Scientist: The surface our nanobody covers spans helices and a neighbouring strand of KhpA, a bacterial RNA-binding protein.

The target is: MSDLLVYMAKSLVNNPDEVNVKKTERGNTVIFELSVAPDDMGKIIGKNGKRAQAIRSIMKAKYLKTGKRVVVDIVG

The starting binder is: QVQLVESGGGMVQPGGSLRLSCAASGFTSSLKSLSWVRRAPGKGPEWVSTIRLRDGRTSYAESVEGRFTISRDNAKNTLYLQMNSLKPEDTALYYCAKFIIPVDDDGFYYWGQGTQVTVSS

Structure prediction before any mutation:
């Protein structure tokens, strides 16, 4: 589940060894805490947010039918 | 939850300086990093700078590196952005932000109403 998020993040950043994802569930909300090197924050966001938007679209498609609220928390 | 309130914006001439502040309150123990993000008129969000709170490691967008400095006062839960050598291109609404991607919402960031920085002659 979080493997897809890890894979996407590692492909975008200069410091793939600092990429980590922690999954937390609180009630009907699933939180994926994505850690990246601070230098890589801009690479995850992308120009005008385009890469962050792509991440959103992929995660939305994957979680659409679960009925859960999903958040990716970029913790740097 | 966490509340972030930005201040310190204003109008300044090119070459001038401003210092932005961000007061954090509420459930601040969940904060592991904080960022400055800006949104120029008609444009999407642009990441400016991030500080990792545990060890103070910082990073900057290429467009501001050498001119802007992110810092924080741990005792006061306050984040700062010192902006020097300001250019008209720095004109934007500046947000202190926790970067998140809520899958069922269009936002990329939690917080603030932002503080306006306008650089014009």
């Amino acid at each position: 589940m979080s493997d897809l998020l890890v894979y996407m993040a590692k492909s975008l950043v200069n410091n793939p060894d600092e990429v980590n994802v922690k999954k937390t569930e609180r009630g009907n909300t699933v939180i994926f805490e994505l850690s990246v090197a601070p230098d890589d924050m801009g690479k995850i966001i992308g120009k005008n947010g385009k890469r962050a938007q792509a991440i959103r679209s992929i995660m939305k498609a994957k979680y659409l039918k679960t009925g859960k609220r999903v958040v990716v928390d970029i913790v740097g | 939850q966490v509340q972030l309130v930005e201040s310190g914006g204003g109008m300044v001439q090119p070459g001038g300086s401003l210092r932005l502040s961000c007061a954090a309150s509420g459930f601040t123990s969940s904060l592991k990093s904080l960022s400055w993000v800006r949104r120029a008129p008609g444009k999407g969000p642009e990441w400016v700078s991030t500080i990792r709170l545990r060890d103070g490691r910082t990073s900057y967008a290429e467009s501001v590196e050498g001119r802007f400095t992110i810092s924080r006062d741990n005792a006061k839960n306050t984040l700062y952005l010192q902006m020097n050598s300001l250019k008209p291109e720095d004109t934007a609404l500046y947000y202190c932000a926790k970067f998140i991607i809520p899958v069922d919402d269009d936002g990329f960031y939690y917080w603030g109403q932002g503080t306006q920085v306008t650089v014009s002659s």

Numbering runs sequentially along each chain, without an antibody scheme. How do they meet?

Colleague: Every structure and binding verdict here is computed rather than measured. The binder's CDR3 pairs backbones with target V70, V72 and I74 and lays hydrophobic side chains against the helices. CDR1 sits by target V75, and CDR2 by target P38. I'll prefix KhpA residues with "target"; all others are the binder's.

Scientist: For the first round, would F99I+G107S+F108L loosen the grip?

Colleague: No, the predicted grip is about the same, so the start remains the running best. In CDR3, the smaller I99 loses target M41 but keeps its backbone bond to target I74. S107 drops the bond to target R56, while L108 still meets target A52.

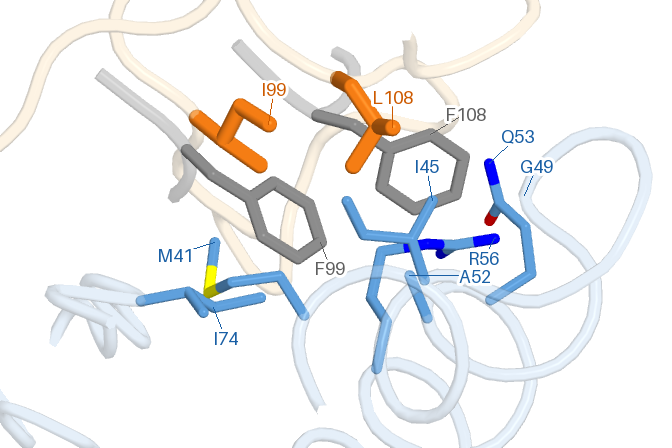
F99I+F108L near target M41, I45 and A52, with old side chains gray, new ones orange and target residues blue. The close-ups each come from a single predicted structure, whose polar contacts are dashed; a bond that most other predictions lack is treated as absent in the text.

Scientist: True or false: R52K+I101A binds about as well as the running best?

Colleague: False; it is predicted to bind worse. R52 in CDR2 forms a salt bridge with target E18, and I101 nestles against target A52, I55 and R56. Alanine probably underfills that patch, but the variant has no reliable placement, and either replacement could be responsible.

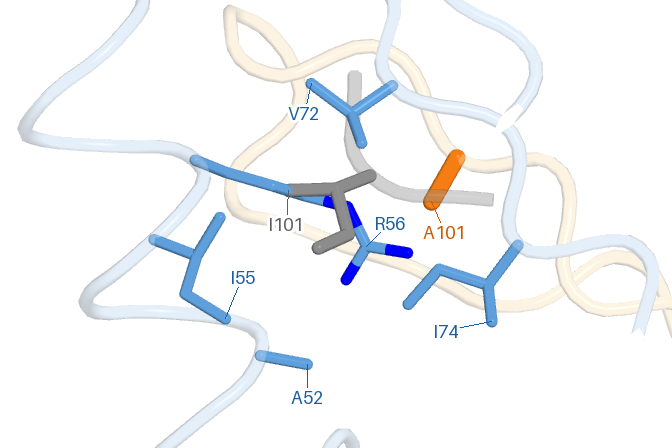
I101A beside target A52, I55 and R56.

Scientist: How does T58N+S59R stack up?

Colleague: Behind, by prediction. In CDR2, T58 makes no lasting contact, while S59 hydrogen-bonds to the backbone of target P38. Arginine may crowd that spot, though the new geometry is uncertain.

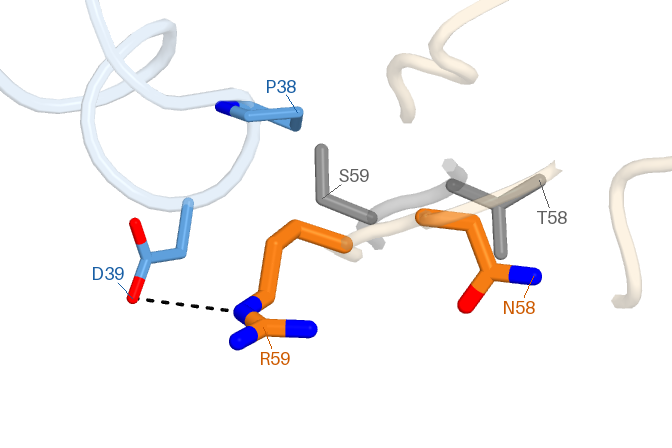
T58N+S59R near target P38 and D39.

Scientist: Would F99W+P102L+Y109H lose grip?

Colleague: No, its modelled grip is about unchanged, and we keep the start. In CDR3, W99 still covers hydrophobic target M41 and I45, L102 adds target V71, and H109 stays unengaged. Lost packing against target I74 and the lost G107 bond to target R56 may offset the gain.

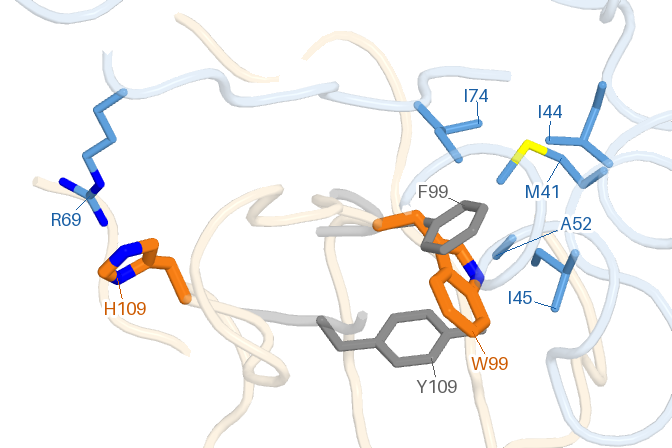
F99W+Y109H with target M41, I45 and I74.

Scientist: Is it true that K32F+V103Y matches the running best?

Colleague: No, computed binding is worse. Phenylalanine cannot keep the K32 salt bridge to target E33, and tyrosine may fit poorly where V103 meets target M59, K60 and V70. Both are inferences, without a dependable structure.

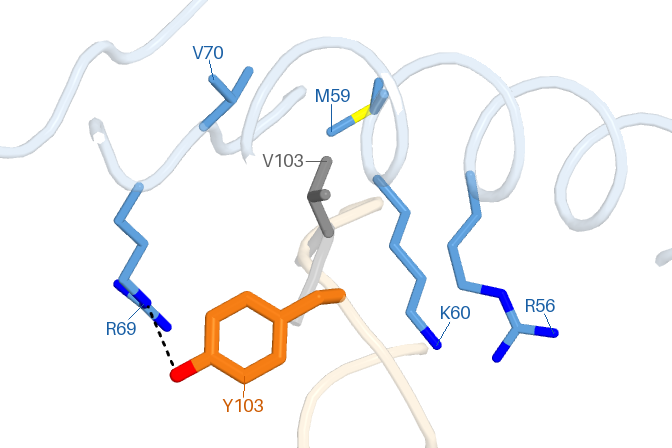
V103Y beside target M59, K60 and V70.

Scientist: Where does D104Q+D106W+G107Q rank?

Colleague: Behind in predicted binding, with its placement unclear. The two CDR3 aspartates only graze the target, while the G107 backbone bonds to target R56. Removing negative charge near target R56 and R69 might contribute.

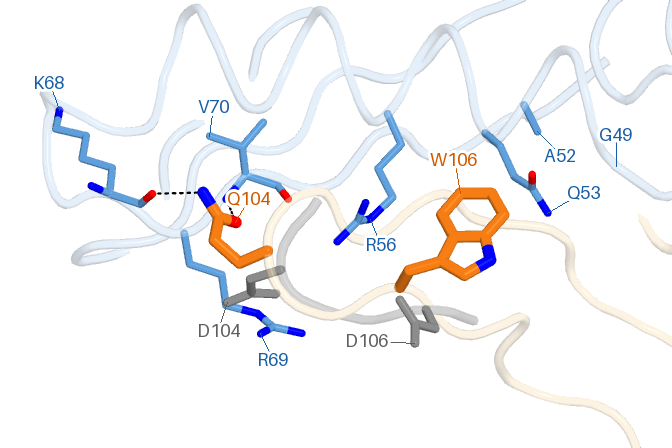
D104Q+D106W with target R56, K68 and R69.

Scientist: If K32R+F108E were made, would its hold weaken?

Colleague: Yes, that is the prediction. Arginine retains the charge K32 offers target E33, while glutamate replaces a ring lying against target G49 and A52. With no trustworthy new arrangement, the cause stays open.

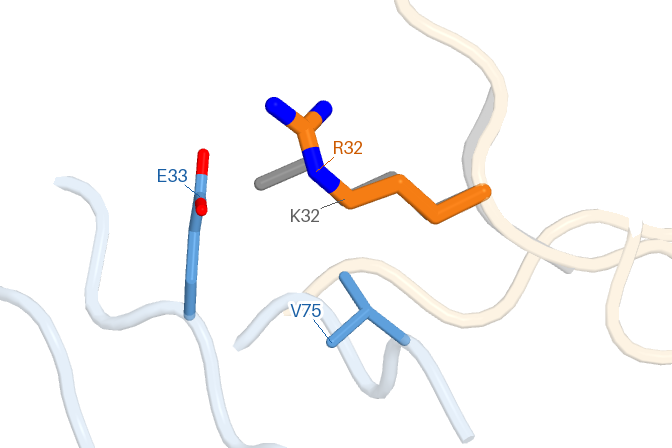
K32R near target E33 and V75, with the variant laid onto the earlier design's pose.

Scientist: Suppose I claim S33N+F108L binds about as well as the running best.

Colleague: True in the models, so neither is carried forward. N33 in CDR1 keeps serine's bond to the backbone of target V75 and adds one to target I74. Meanwhile, L108 and G107 lose their contacts, perhaps cancelling the benefit.

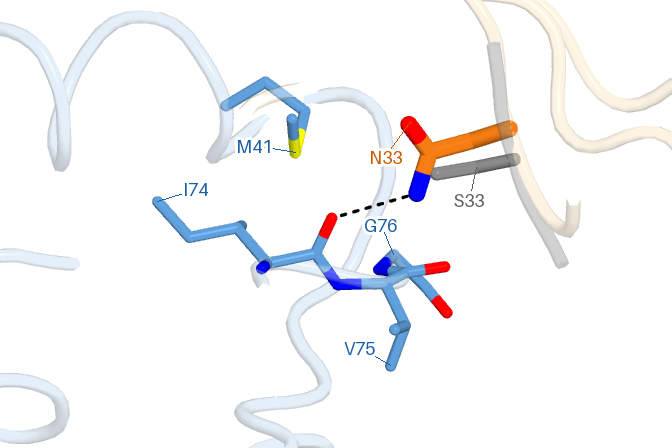
S33N beside target I74, V75 and G76.

Scientist: How does S33K+S35G+F108H compare?

Colleague: Far behind, as computed. A long cation replaces the serine bonded to target V75, glycine removes a side chain brushing target M41, and a more polar ring replaces the one against target A52. The variant cannot be placed with confidence, and no single replacement can be blamed.

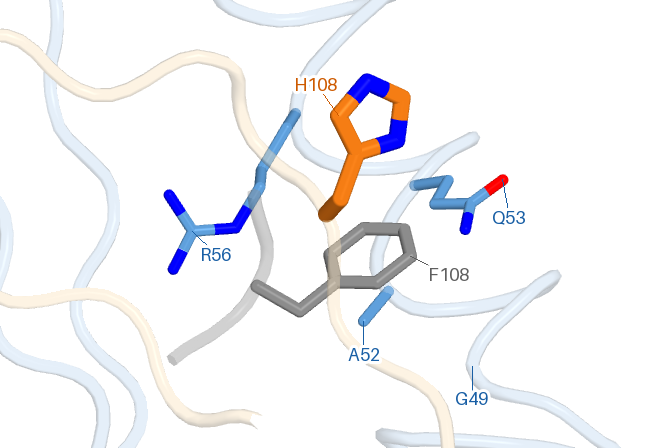
F108H near target G49, A52, Q53 and R56.

Scientist: Would S59Y+Y109R loosen the grip?

Colleague: Yes, it is expected to, though the pose is unresolved. Y109 has no stable contact to lose, while S59 lies against target P38 and D39. Bulk at 59 again accompanies a setback, suggesting limited room.

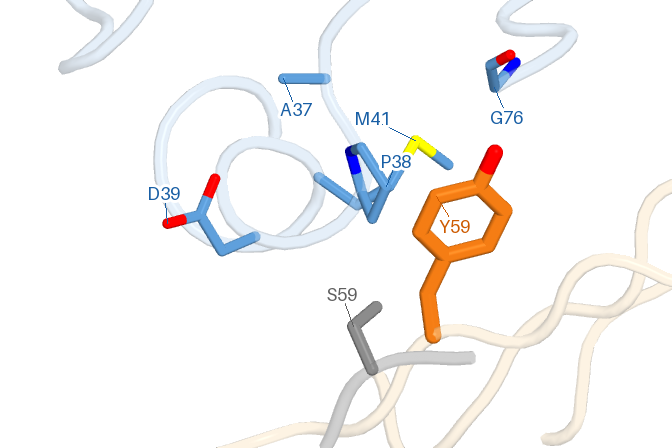
S59Y beside target P38 and D39.

Scientist: True or false: P102V+F108D is on a par with the running best?

Colleague: True, by prediction, so the start stays. CDR3 positions 102 and 107 lose backbone bonds to target R56, and D108 disengages, while framework P45 gains target N48. Evidently an acid at 108 can be tolerated.

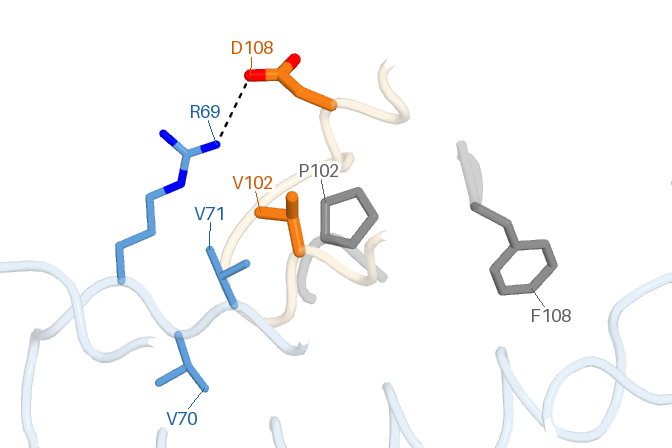
P102V+F108D with target R69, V70 and V71, the old binder laid onto the new pose.

Scientist: How does S33W+K98R fare?

Colleague: It trails in the predictions. Tryptophan removes the hydroxyl bonded to target V75, and arginine reshapes the CDR3 side chain paired with target D73. Crowding is plausible, but the modelled complex is too uncertain to tell.

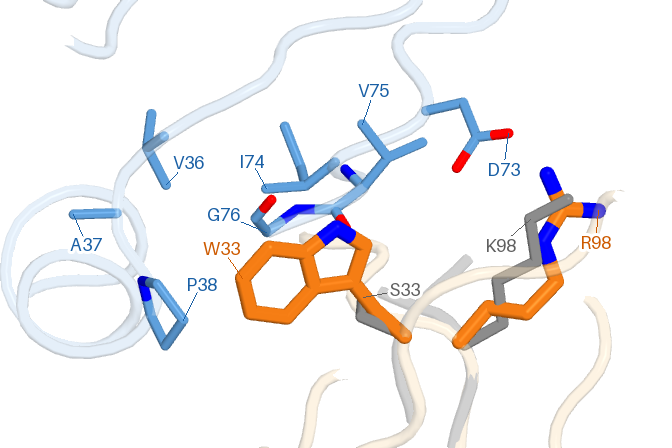
S33W+K98R near target D73 and V75, with the variant laid onto the earlier design's pose.

Scientist: Would S33H+D106G+F108L lose grip?

Colleague: Yes, its predicted grip loosens, with no clear binding position. L108 has appeared in level variants, so suspicion leans toward histidine's bulk beside target V75, or losing D106 near target R56.

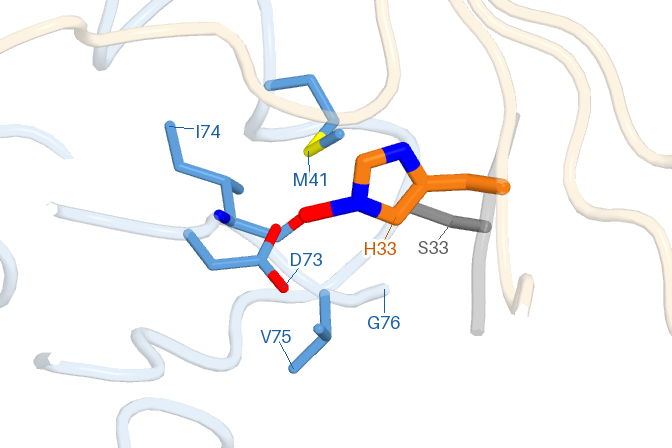
S33H beside target I74, V75 and G76.

Scientist: My claim is that S33D+Y109F ties with the running best.

Colleague: False; it is predicted to bind better and becomes the running best. D33 rests against target V75, its hydrogen bond moving to the backbone of target G76. F109, without tyrosine's hydroxyl, now meets hydrophobic target I45. P45 also reaches target N48, and K98 bonds to the backbone of target I74. The credit belongs to the pair.

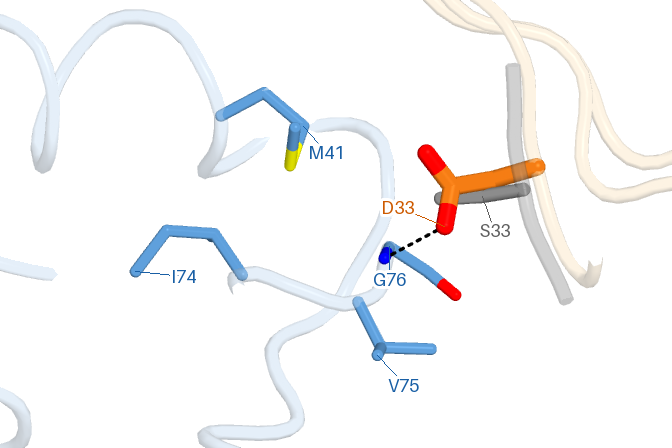
S33D near target V75 and G76.

Scientist: How does adding S59G+F108L stack up against that?

Colleague: Far ahead in computed binding, so both carry forward. G59 gives up serine's bond to target P38, but framework W47 and Y60 gain target D39, and R52 bonds to target G76. Removing the side chain may let that face settle closer. L108 keeps target A52 and Q53 while releasing target G49 and R56. The gain comes despite R57 losing its salt bridge to target D39 and I100 leaving target D73.

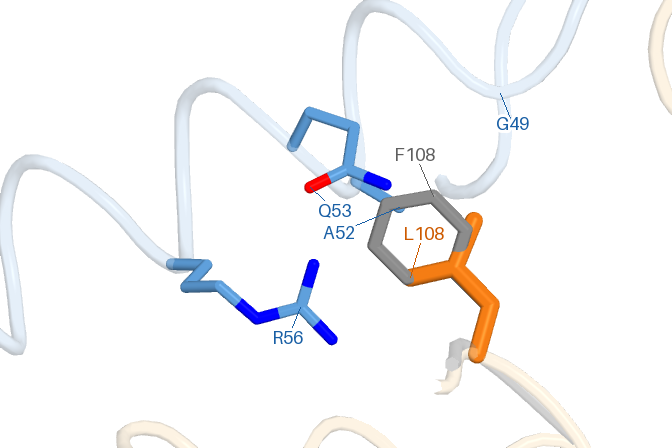
F108L with target G49, A52, Q53 and R56.

Scientist: Would V103Y+L108S weaken the hold?

Colleague: Yes, greatly, in the models. Y103 gains target R56 and R69 but loses target M59 and the backbone pairing with target V70, suggesting that the ring disrupts the strand's fit. Small, polar S108 also abandons target A52 and Q53.

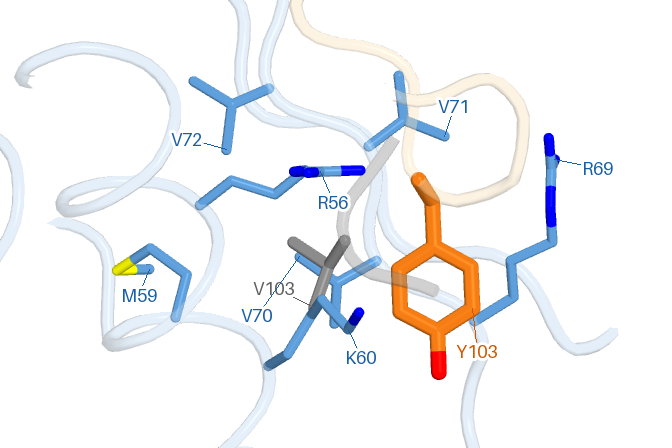
V103Y among target R56, M59, R69 and V70.

Scientist: True or false: D104E+L108F binds about equally to the running best?

Colleague: True, as predicted, and neither is kept. E104 only skims target K68, while F108 regains target G49 and R56 without evident benefit. That points to S59G as the likelier source of the earlier large gain.

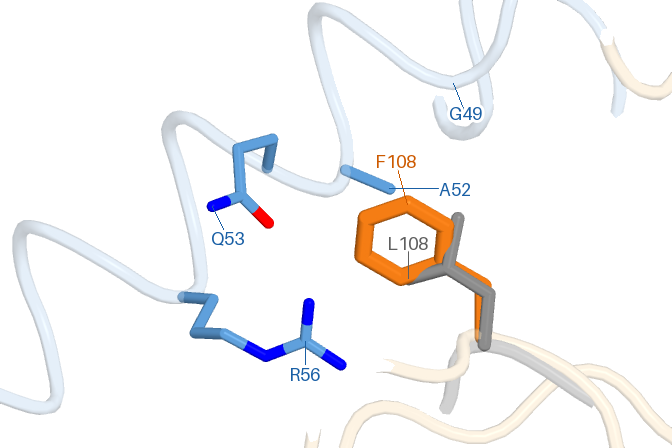
L108F beside target G49, A52, Q53 and R56.

Scientist: Where does R52M+V103Y+D106A land?

Colleague: Far behind, by prediction, and without a credible pose. Methionine lacks the polar group R52 offers target G76, alanine replaces an aspartate whose backbone bonds to target R56, and tyrosine may again disturb pairing with target V70.

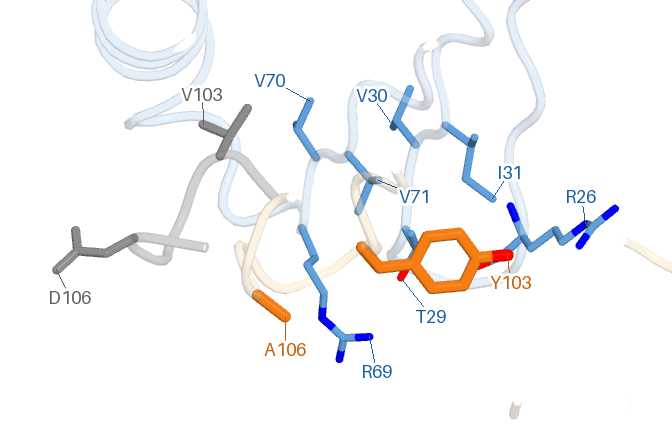
V103Y+D106A with target R69, V70 and V71, the variant laid onto the earlier design's pose.

Scientist: Would R54S+P102V+G107D lose grip?

Colleague: No, its predicted grip tightens, and all three are kept. CDR2 position 54 has no lasting contact either way. V102 and D107 give up backbone bonds to target R56, while V103 gains one there and D106 gains one to target Q53. The loop may settle more favorably, though the replaced residues' own contacts don't explain the gain.

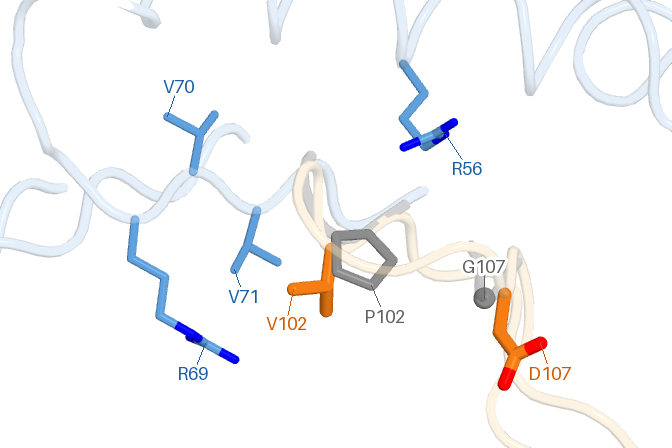
P102V+G107D with target R56, R69, V70 and V71.

Scientist: Which design ranks highest overall?

Colleague: The one carrying S33D+R54S+S59G+P102V+G107D+F108L+Y109F, predicted to bind far better than the start.

Its sequence is: QVQLVESGGGMVQPGGSLRLSCAASGFTSSLKDLSWVRRAPGKGPEWVSTIRLSDGRTGYAESVEGRFTISRDNAKNTLYLQMNSLKPEDTALYYCAKFIIVVDDDDLFYWGQGTQVTVSS

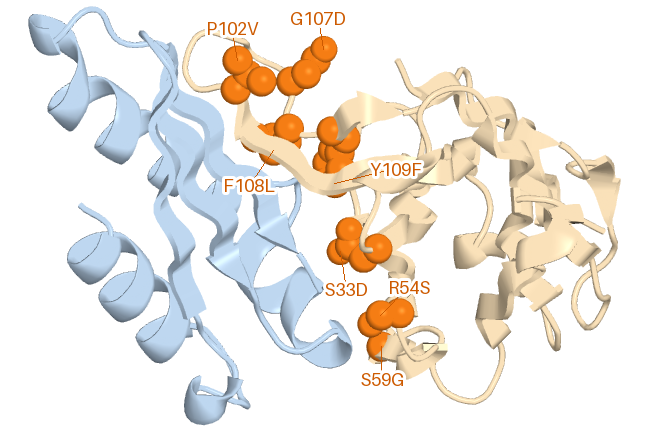
The whole final complex, target pale blue and binder pale orange, with side chains that differ from the start as orange spheres.

Scientist: So what does this target want from a binder?

Colleague: The predictions favor a CDR3 that pairs backbones with target I74, V72 and V70 through F99, I101 and V103, whose hydrophobic side chains cover the helices. W47 and F109 add aromatic contact with target I45. Around that core, K32, R57 and K98 answer acidic target E33, E18 and D73, while R52 bonds to target G76 and the loop's backbone engages target R56.

They also favor glycine at 59 and a compact polar residue such as aspartate at 33, with leucine or phenylalanine serving similarly at 108. They disfavor variants with bulk at 33 or 59, tyrosine at 103, alanine at 101, or a replacement of K32 or R52. Because replacements come in groups, each single-position preference remains an inference.